Engineer: The target is a minor tail protein from a marine sediment metagenome, possibly just one domain: MAKGDLTVFEEFALDIGSKLHQLDTDTHKLALIQTAAETGAVVATNASPTWGDFSAAEVASGNGYATGGETVASTALTEAAGVAKFDGADVTWSQNASGFTNARSAILYSSTATSSNAICYVDLGSSNVSLQDGDITVAWNASGILTITVS

The starting design is a 72-residue minibinder: RRRRAATPEQRRRILRAFAEGGLANLFPEAEADEDYVDGRWKIDLDGEPLWLRIYLDPETRTLRFELYDDDD

Predicted starting complex, target first:
Amino acid sequence: MAKGDLTVFEEFALDIGSKLHQLDTDTHKLALIQTAAETGAVVATNASPTWGDFSAAEVASGNGYATGGETVASTALTEAAGVAKFDGADVTWSQNASGFTNARSAILYSSTATSSNAICYVDLGSSNVSLQDGDITVAWNASGILTITVS
Amino acid sequence: RRRRAATPEQRRRILRAFAEGGLANLFPEAEADEDYVDGRWKIDLDGEPLWLRIYLDPETRTLRFELYDDDD
Repeated sequence: MAKGDLTVFEEFALDIGSKLHQLDTDTHKLALIQTAAETGAVVATNASPTWGDFSAAEVASGNGYATGGETVASTALTEAAGVAKFDGADVTWSQNASGFTNARSAILYSSTATSSNAICYVDLGSSNVSLQDGDITVAWNASGILTITVS
Repeated sequence: RRRRAATPEQRRRILRAFAEGGLANLFPEAEADEDYVDGRWKIDLDGEPLWLRIYLDPETRTLRFELYDDDD
């Protein structure tokens, strides 16, 4: 089970204002990559984060992992008490004896956005994470993937 | 002429518009201000022209919306 910090790309704010994301209706995918958080393109200051920036480092497909990752089910924007949140279902890959062995980060992106714009990355920890060793679950915070406020 | 505190009604309307389809539902004509690299967009809220600033606090996973007066 992967537990780690979630970091929203700073460019996401510009992408939202530029209308590149329709968070309520886009299809969102969570994909696993070999690149560690805070390394290379996996940094909050990535100027133009899209799935294409990361896909060369994607973990091996097959044996429990589909290329491009899993669709995040039930993604939604809701508002309560003057705060909006973007949330969705947890994502699980089931243990597989022949699965990938080397995940280090997860990338959340919109697969329906024209450029497959990325939203955030999740640090899977300081060591390679292997699907051979057990189920891998990315669980979102109880307060959602991210929140939105107005001043 | 800088920051404006959103009223509770403005706050709700902005968040509801965003939740229902992003800025396109409320501000279909919003245009980026190329003079501000920190993401400011001219919007029209109830007939009042304003600037909307959008930025991210990565430590709290919070996207923050701020309103500014349009009084050049």

Where does it sit?

Analyst: Its third strand pairs with the target's strand around Thr147 and Thr149, while its first helix lies against target Leu77, Ile148 and Val150. Other binder residues cover the target's helix near Ala13 and Ile16. Every structure and outcome here is predicted, and none is measured.

Engineer: The first trial changes the binder's arginine 11 to serine, leucine 15 to methionine, alanine 19 to glutamate and threonine 62 to alanine. What happens?

Analyst: It scores far below the start, which remains the working design. Originally, the helix positions touch target Val150, Ala84 and Leu77, and binder Thr62 hydrogen-bonds to target Thr147. The variant has no reliable placement, and no mutation can be singled out.

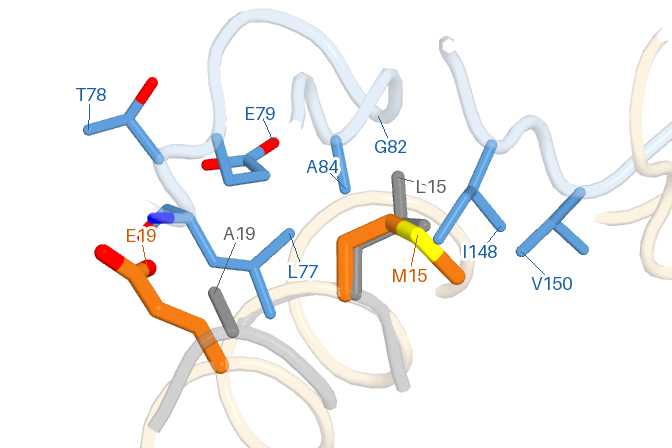
Leucine 15 to methionine and alanine 19 to glutamate near target Leu77 and Val150, with old side chains gray, new ones orange and target residues blue. These views use one predicted model apiece and draw its polar contacts as dashes; the text goes by what most predictions agree on, which may be fewer bonds.

Engineer: What about arginine 12 to alanine, phenylalanine 18 to leucine, glycine 21 to serine and alanine 24 to glutamate?

Analyst: Computed binding goes up, making this the working design. Binder Leu18 keeps phenylalanine's contacts with target Ile16, Leu77 and Ile148. Binder Ser21 trades a backbone hydrogen bond to target Gln22 for bonds to target Asp24 and Thr25, and binder Glu24 settles against target Lys19. Position 12 makes no lasting contact either way. The polar additions may help, though none is isolated.

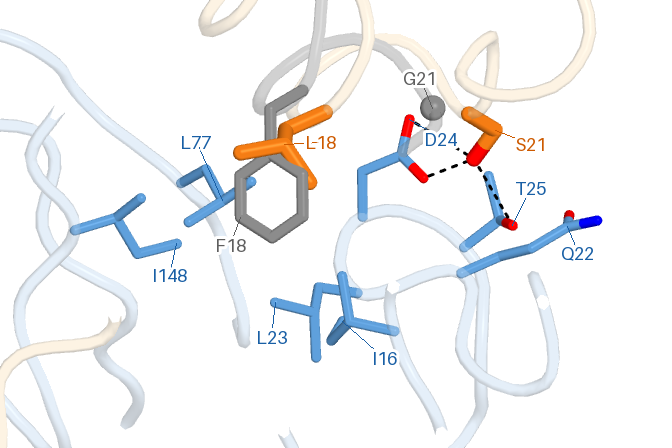
Phenylalanine 18 to leucine and glycine 21 to serine, with target Ile16, Asp24, Thr25 and Leu77.

Engineer: And phenylalanine 27 to methionine, tryptophan 41 to leucine, isoleucine 54 to valine and leucine 63 to phenylalanine?

Analyst: That scores far below the working design. The original residues cover the target from Phe12 to Lys19, whereas the variant cannot be placed with confidence. Shrinking some side chains while enlarging another may spoil the fit.

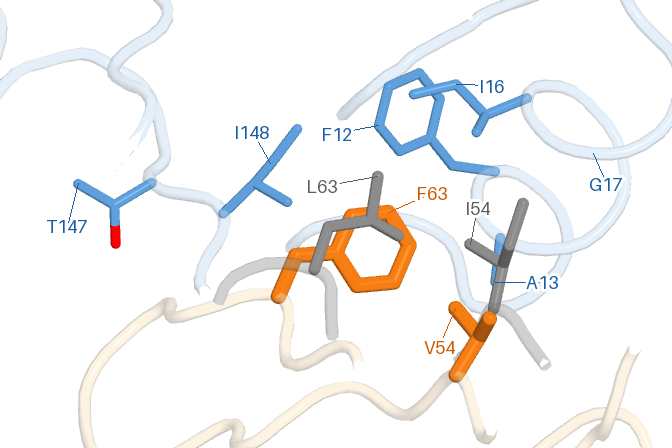
Leucine 63 to phenylalanine and isoleucine 54 to valine, with target Phe12, Ala13 and Ile16.

Engineer: Arginine 3 to tyrosine, arginine 11 to isoleucine and aspartate 38 to valine?

Analyst: Computed binding goes down sharply. Beforehand, binder Arg3 hydrogen-bonds to target Ser151, binder Arg11 rests on target Val150, and binder Asp38 grazes the target's helix. No dependable pose emerges to show which change matters.

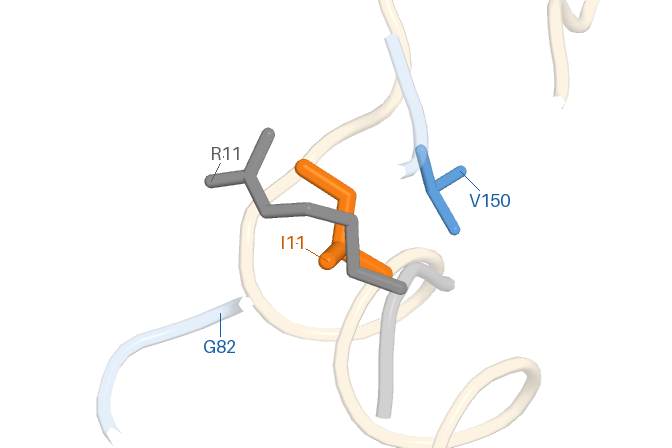
Arginine 11 to isoleucine, with target Gly82 and Val150.

Engineer: How does leucine 63 to alanine fare alone?

Analyst: It scores far below the working design, with no convincing pose. The leucine reaches from the paired strand to target Phe12, Ala13, Ile16 and Ile148. Alanine's methyl group presumably leaves that hydrophobic space unfilled.

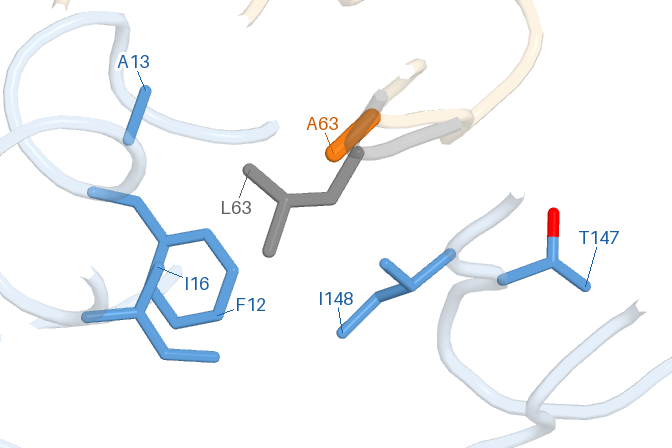
Leucine 63 to alanine, with target Phe12, Ala13, Ile16 and Ile148.

Engineer: Take arginine 11 to threonine, glutamate 20 to leucine, leucine 56 to proline and phenylalanine 65 to glutamate.

Analyst: Computed binding goes down a long way, although the mutated positions largely keep their contacts. Binder Glu65 puts a charge against hydrophobic target Ile148 and Val150, and binder Pro56, still beside target Val8, removes a backbone hydrogen-bond donor from the second strand. Either could be costly.

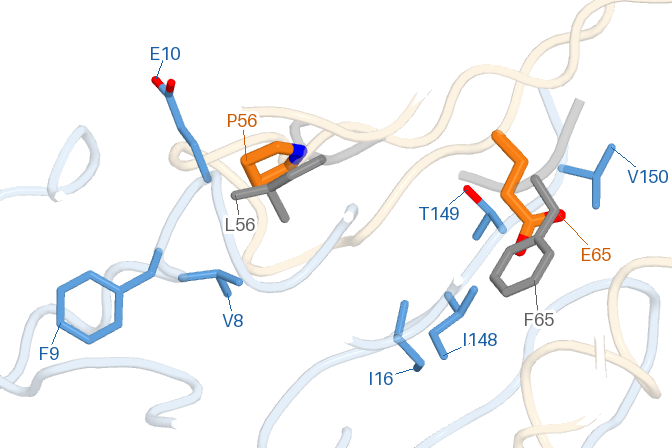
Phenylalanine 65 to glutamate and leucine 56 to proline, with target Val8, Ile148 and Val150.

Engineer: Just serine 21 to leucine?

Analyst: The variant scores well below the working design. Serine hydrogen-bonds to target Asp24 and Thr25, while leucine only brushes target Gln22. This polar edge seems to suit a small residue.

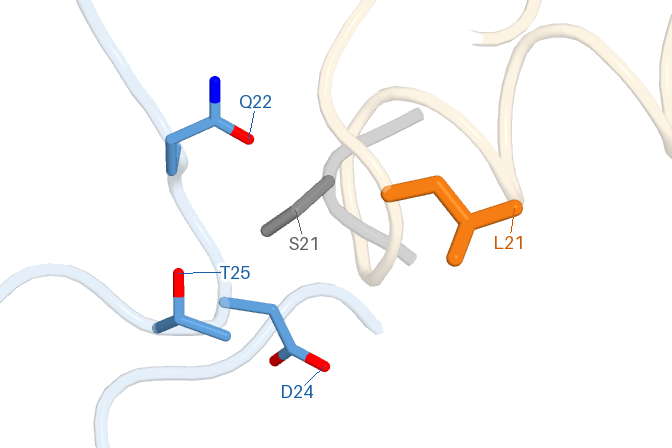
Serine 21 to leucine, with target Gln22, Asp24 and Thr25.

Engineer: And arginine 11 to glutamate?

Analyst: Computed binding goes down. Both side chains lie against target Val150, so the reversed charge may be responsible, perhaps through repulsion from target Glu79.

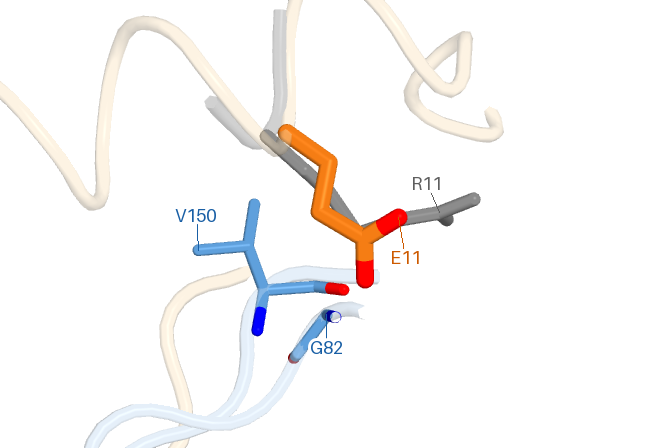
Arginine 11 to glutamate, with target Gly82 and Val150.

Engineer: What comes of arginine 11 to glutamine, alanine 19 to leucine, aspartate 38 to glutamate and arginine 61 to alanine?

Analyst: They score below the working design. Binder Gln11 adds a hydrogen bond to target Val150's backbone, and binder Leu19 reaches target Glu79. Binder Ala61 keeps the strand pairing but loses arginine's hydrogen bonds to target Ser143, Gly144 and Ile145, which may outweigh those gains.

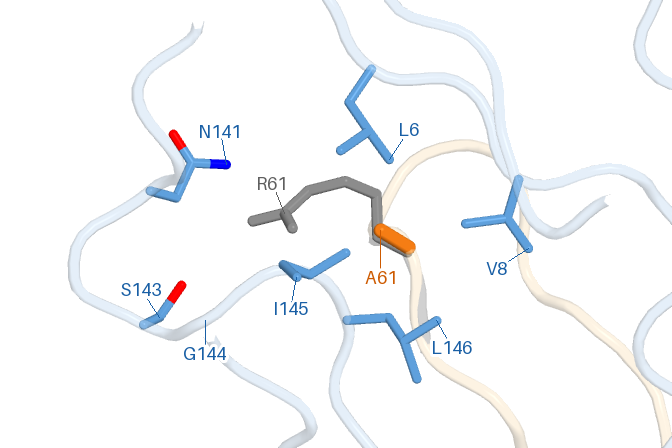
Arginine 61 to alanine, with target Leu6, Asn141, Ser143, Gly144 and Ile145.

Engineer: Alanine 30 to proline?

Analyst: It scores above the working design and replaces it. Neither residue keeps contact with the target, so the effect looks indirect, perhaps a stiffer loop. Elsewhere, binder Arg11 gains a salt bridge with target Glu79 and a hydrogen bond to target Gly82's backbone, while binder Ser21 loses its bond to target Asp24.

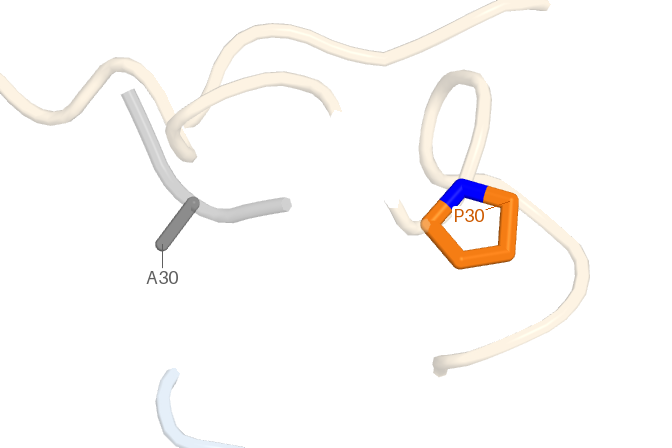
Alanine 30 to proline, with the old binder laid onto the new pose and no target residue close enough to draw.

Engineer: How about leucine 23 to alanine, asparagine 25 to alanine and arginine 40 to leucine?

Analyst: Computed binding goes down. Binder Leu23 touches target Ile16, which alanine no longer reaches, and the other positions stay off the interface. That lost hydrophobic contact is a plausible cause, though effects within the binder could contribute.

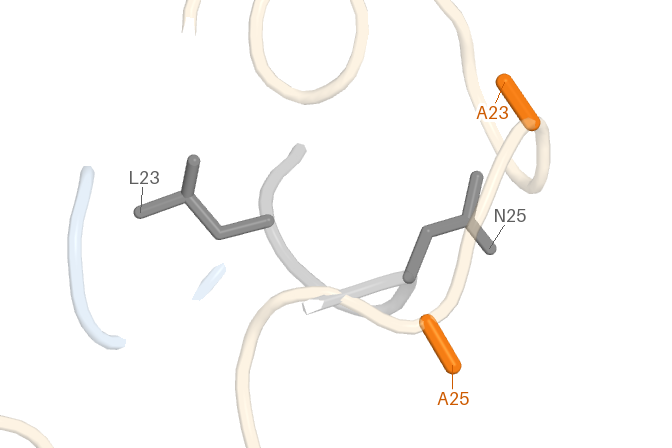
Leucine 23 to alanine and asparagine 25 to alanine, with the old binder laid onto the new pose and no target residue within drawing range.

Engineer: Leucine 15 to threonine, glutamate 20 to arginine and phenylalanine 65 to valine?

Analyst: This scores far below the working design. Binder Thr15 loses target Val150, binder Val65 loses target Ile16 and Ile148, and position 20 stays peripheral. Binder Arg11's salt bridge also disappears. The shorter side chains probably cover the hydrophobic patch poorly.

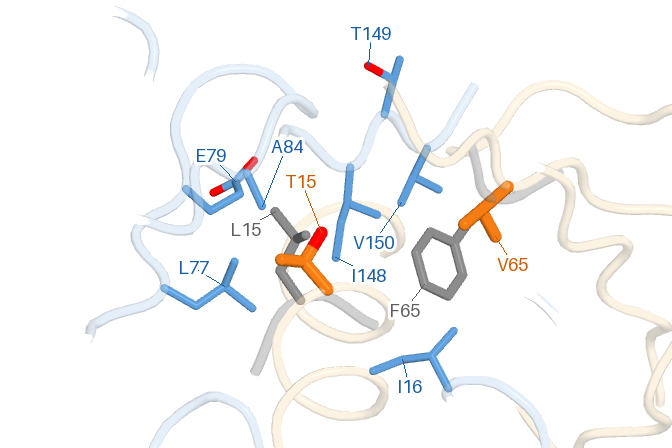
Phenylalanine 65 to valine and leucine 15 to threonine, with target Ile16, Ala84, Ile148 and Val150.

Engineer: And asparagine 25 to aspartate, glutamate 34 to aspartate and glutamate 59 to lysine?

Analyst: Computed binding goes up, and all three enter the working design. Binder Asp34 forms a salt bridge with target Lys19, where the longer glutamate has no stable contact. The other positions remain off the interface. The charge pair is a likely contributor, but it is not tested alone.

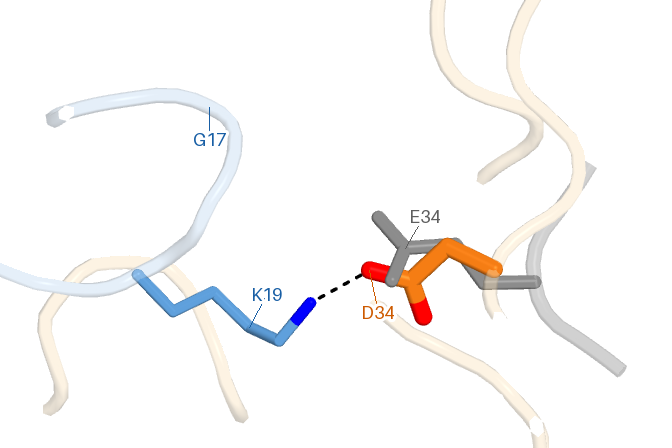
Glutamate 34 to aspartate, with target Gly17 and Lys19.

Engineer: What about isoleucine 14 to leucine, serine 21 to histidine, tyrosine 55 to aspartate and arginine 61 to methionine?

Analyst: They score far below the working design, and the binder moves on the target. Binder Leu14 still meets target Val150, and positions 21 and 55 have little contact before or after. Binder Met61 keeps the backbone pairing but loses target Leu6, Asn141 and Ser143, and binder Arg11's salt bridge breaks. Those losses may share the blame.

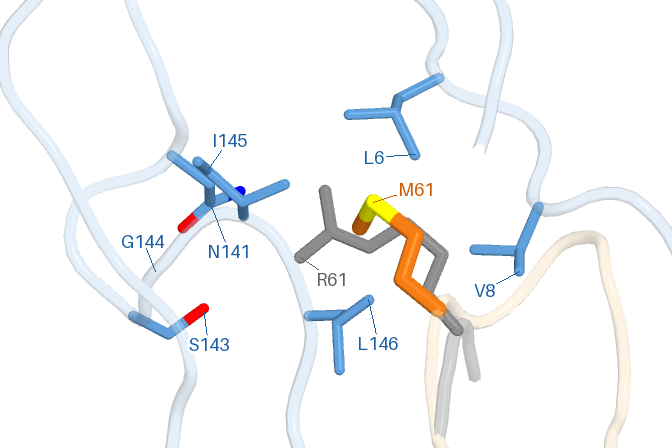
Arginine 61 to methionine, with target Leu6, Asn141 and Ser143.

Engineer: Alanine 19 to asparagine, leucine 23 to isoleucine and arginine 64 to lysine?

Analyst: Computed binding goes down steeply. Binder Asn19 sets a polar group against target Leu77, binder Ile23 swaps target Ile16 for Lys19, and binder Lys64 loses arginine's hydrogen bond to target Thr149. Any of these could matter.

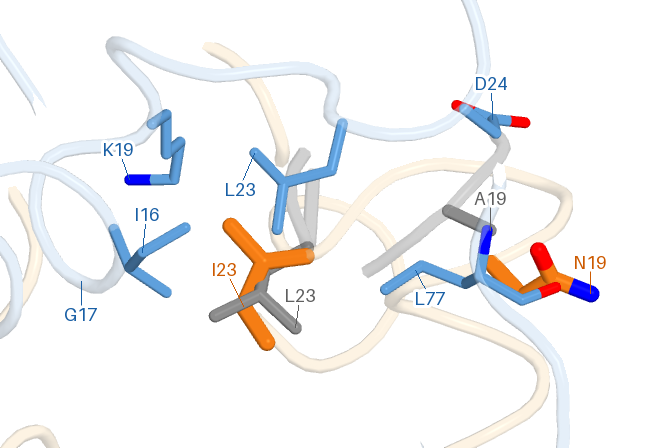
Alanine 19 to asparagine and leucine 23 to isoleucine, with target Ile16, Lys19 and Leu77.

Engineer: Phenylalanine 65 to tyrosine?

Analyst: It scores far below the working design and has no trustworthy pose. Phenylalanine nestles among target Ile16, Ile148 and Val150, where an added hydroxyl probably lacks room or a polar partner.

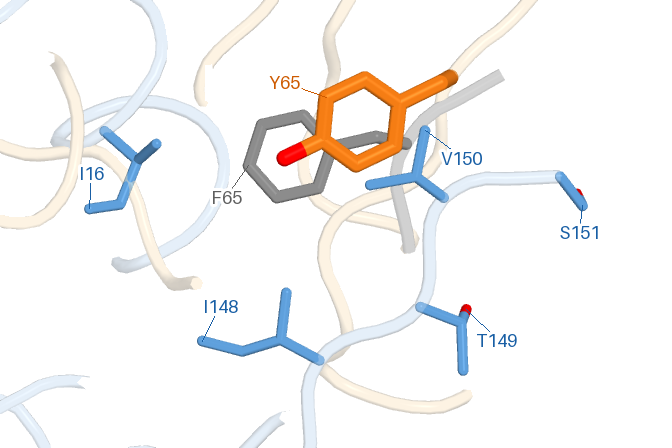
Phenylalanine 65 to tyrosine, laid onto the earlier design's pose, with target Ile16, Ile148 and Val150.

Engineer: Which design is best overall?

Analyst: The one combining the mutations at 12, 18, 21 and 24 with those at 30, 25, 34 and 59. It scores far above the start, with a confidently predicted interface: RRRRAATPEQRARILRALAESGLEDLFPEPEADDDYVDGRWKIDLDGEPLWLRIYLDPKTRTLRFELYDDDD

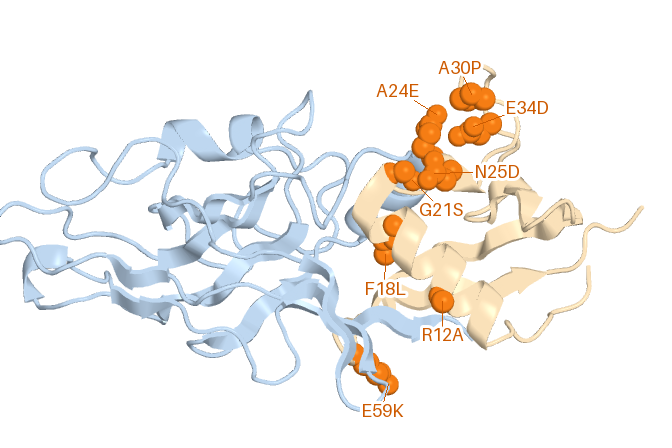
The whole final complex, with the target pale blue, the binder pale orange and side chains that differ from the start as orange spheres.

Engineer: So what does this target want?

Analyst: The predictions favor a binder strand, through positions 61, 63 and 65, paired with target Thr147, Thr149 and Ser151. It should offer Leu63 and Phe65 to the hydrophobic surface around target Ile16, Ile148 and Val150. Binder Leu15, Leu18, Leu23 and Trp41 extend the nonpolar cover, though their evidence comes from combined mutations.

Around the rim, they favor binder Arg11 near target Glu79 and a small residue, serine, at 21, plus proline in the loop at 30. Less certainly, they favor binder Arg61 near target Ser143 and acidic residues at 24 and 34 facing target Lys19. Avoid negative charge at 11, bulk at 21, a truncated side chain at 63, and polar or shorter replacements at 65.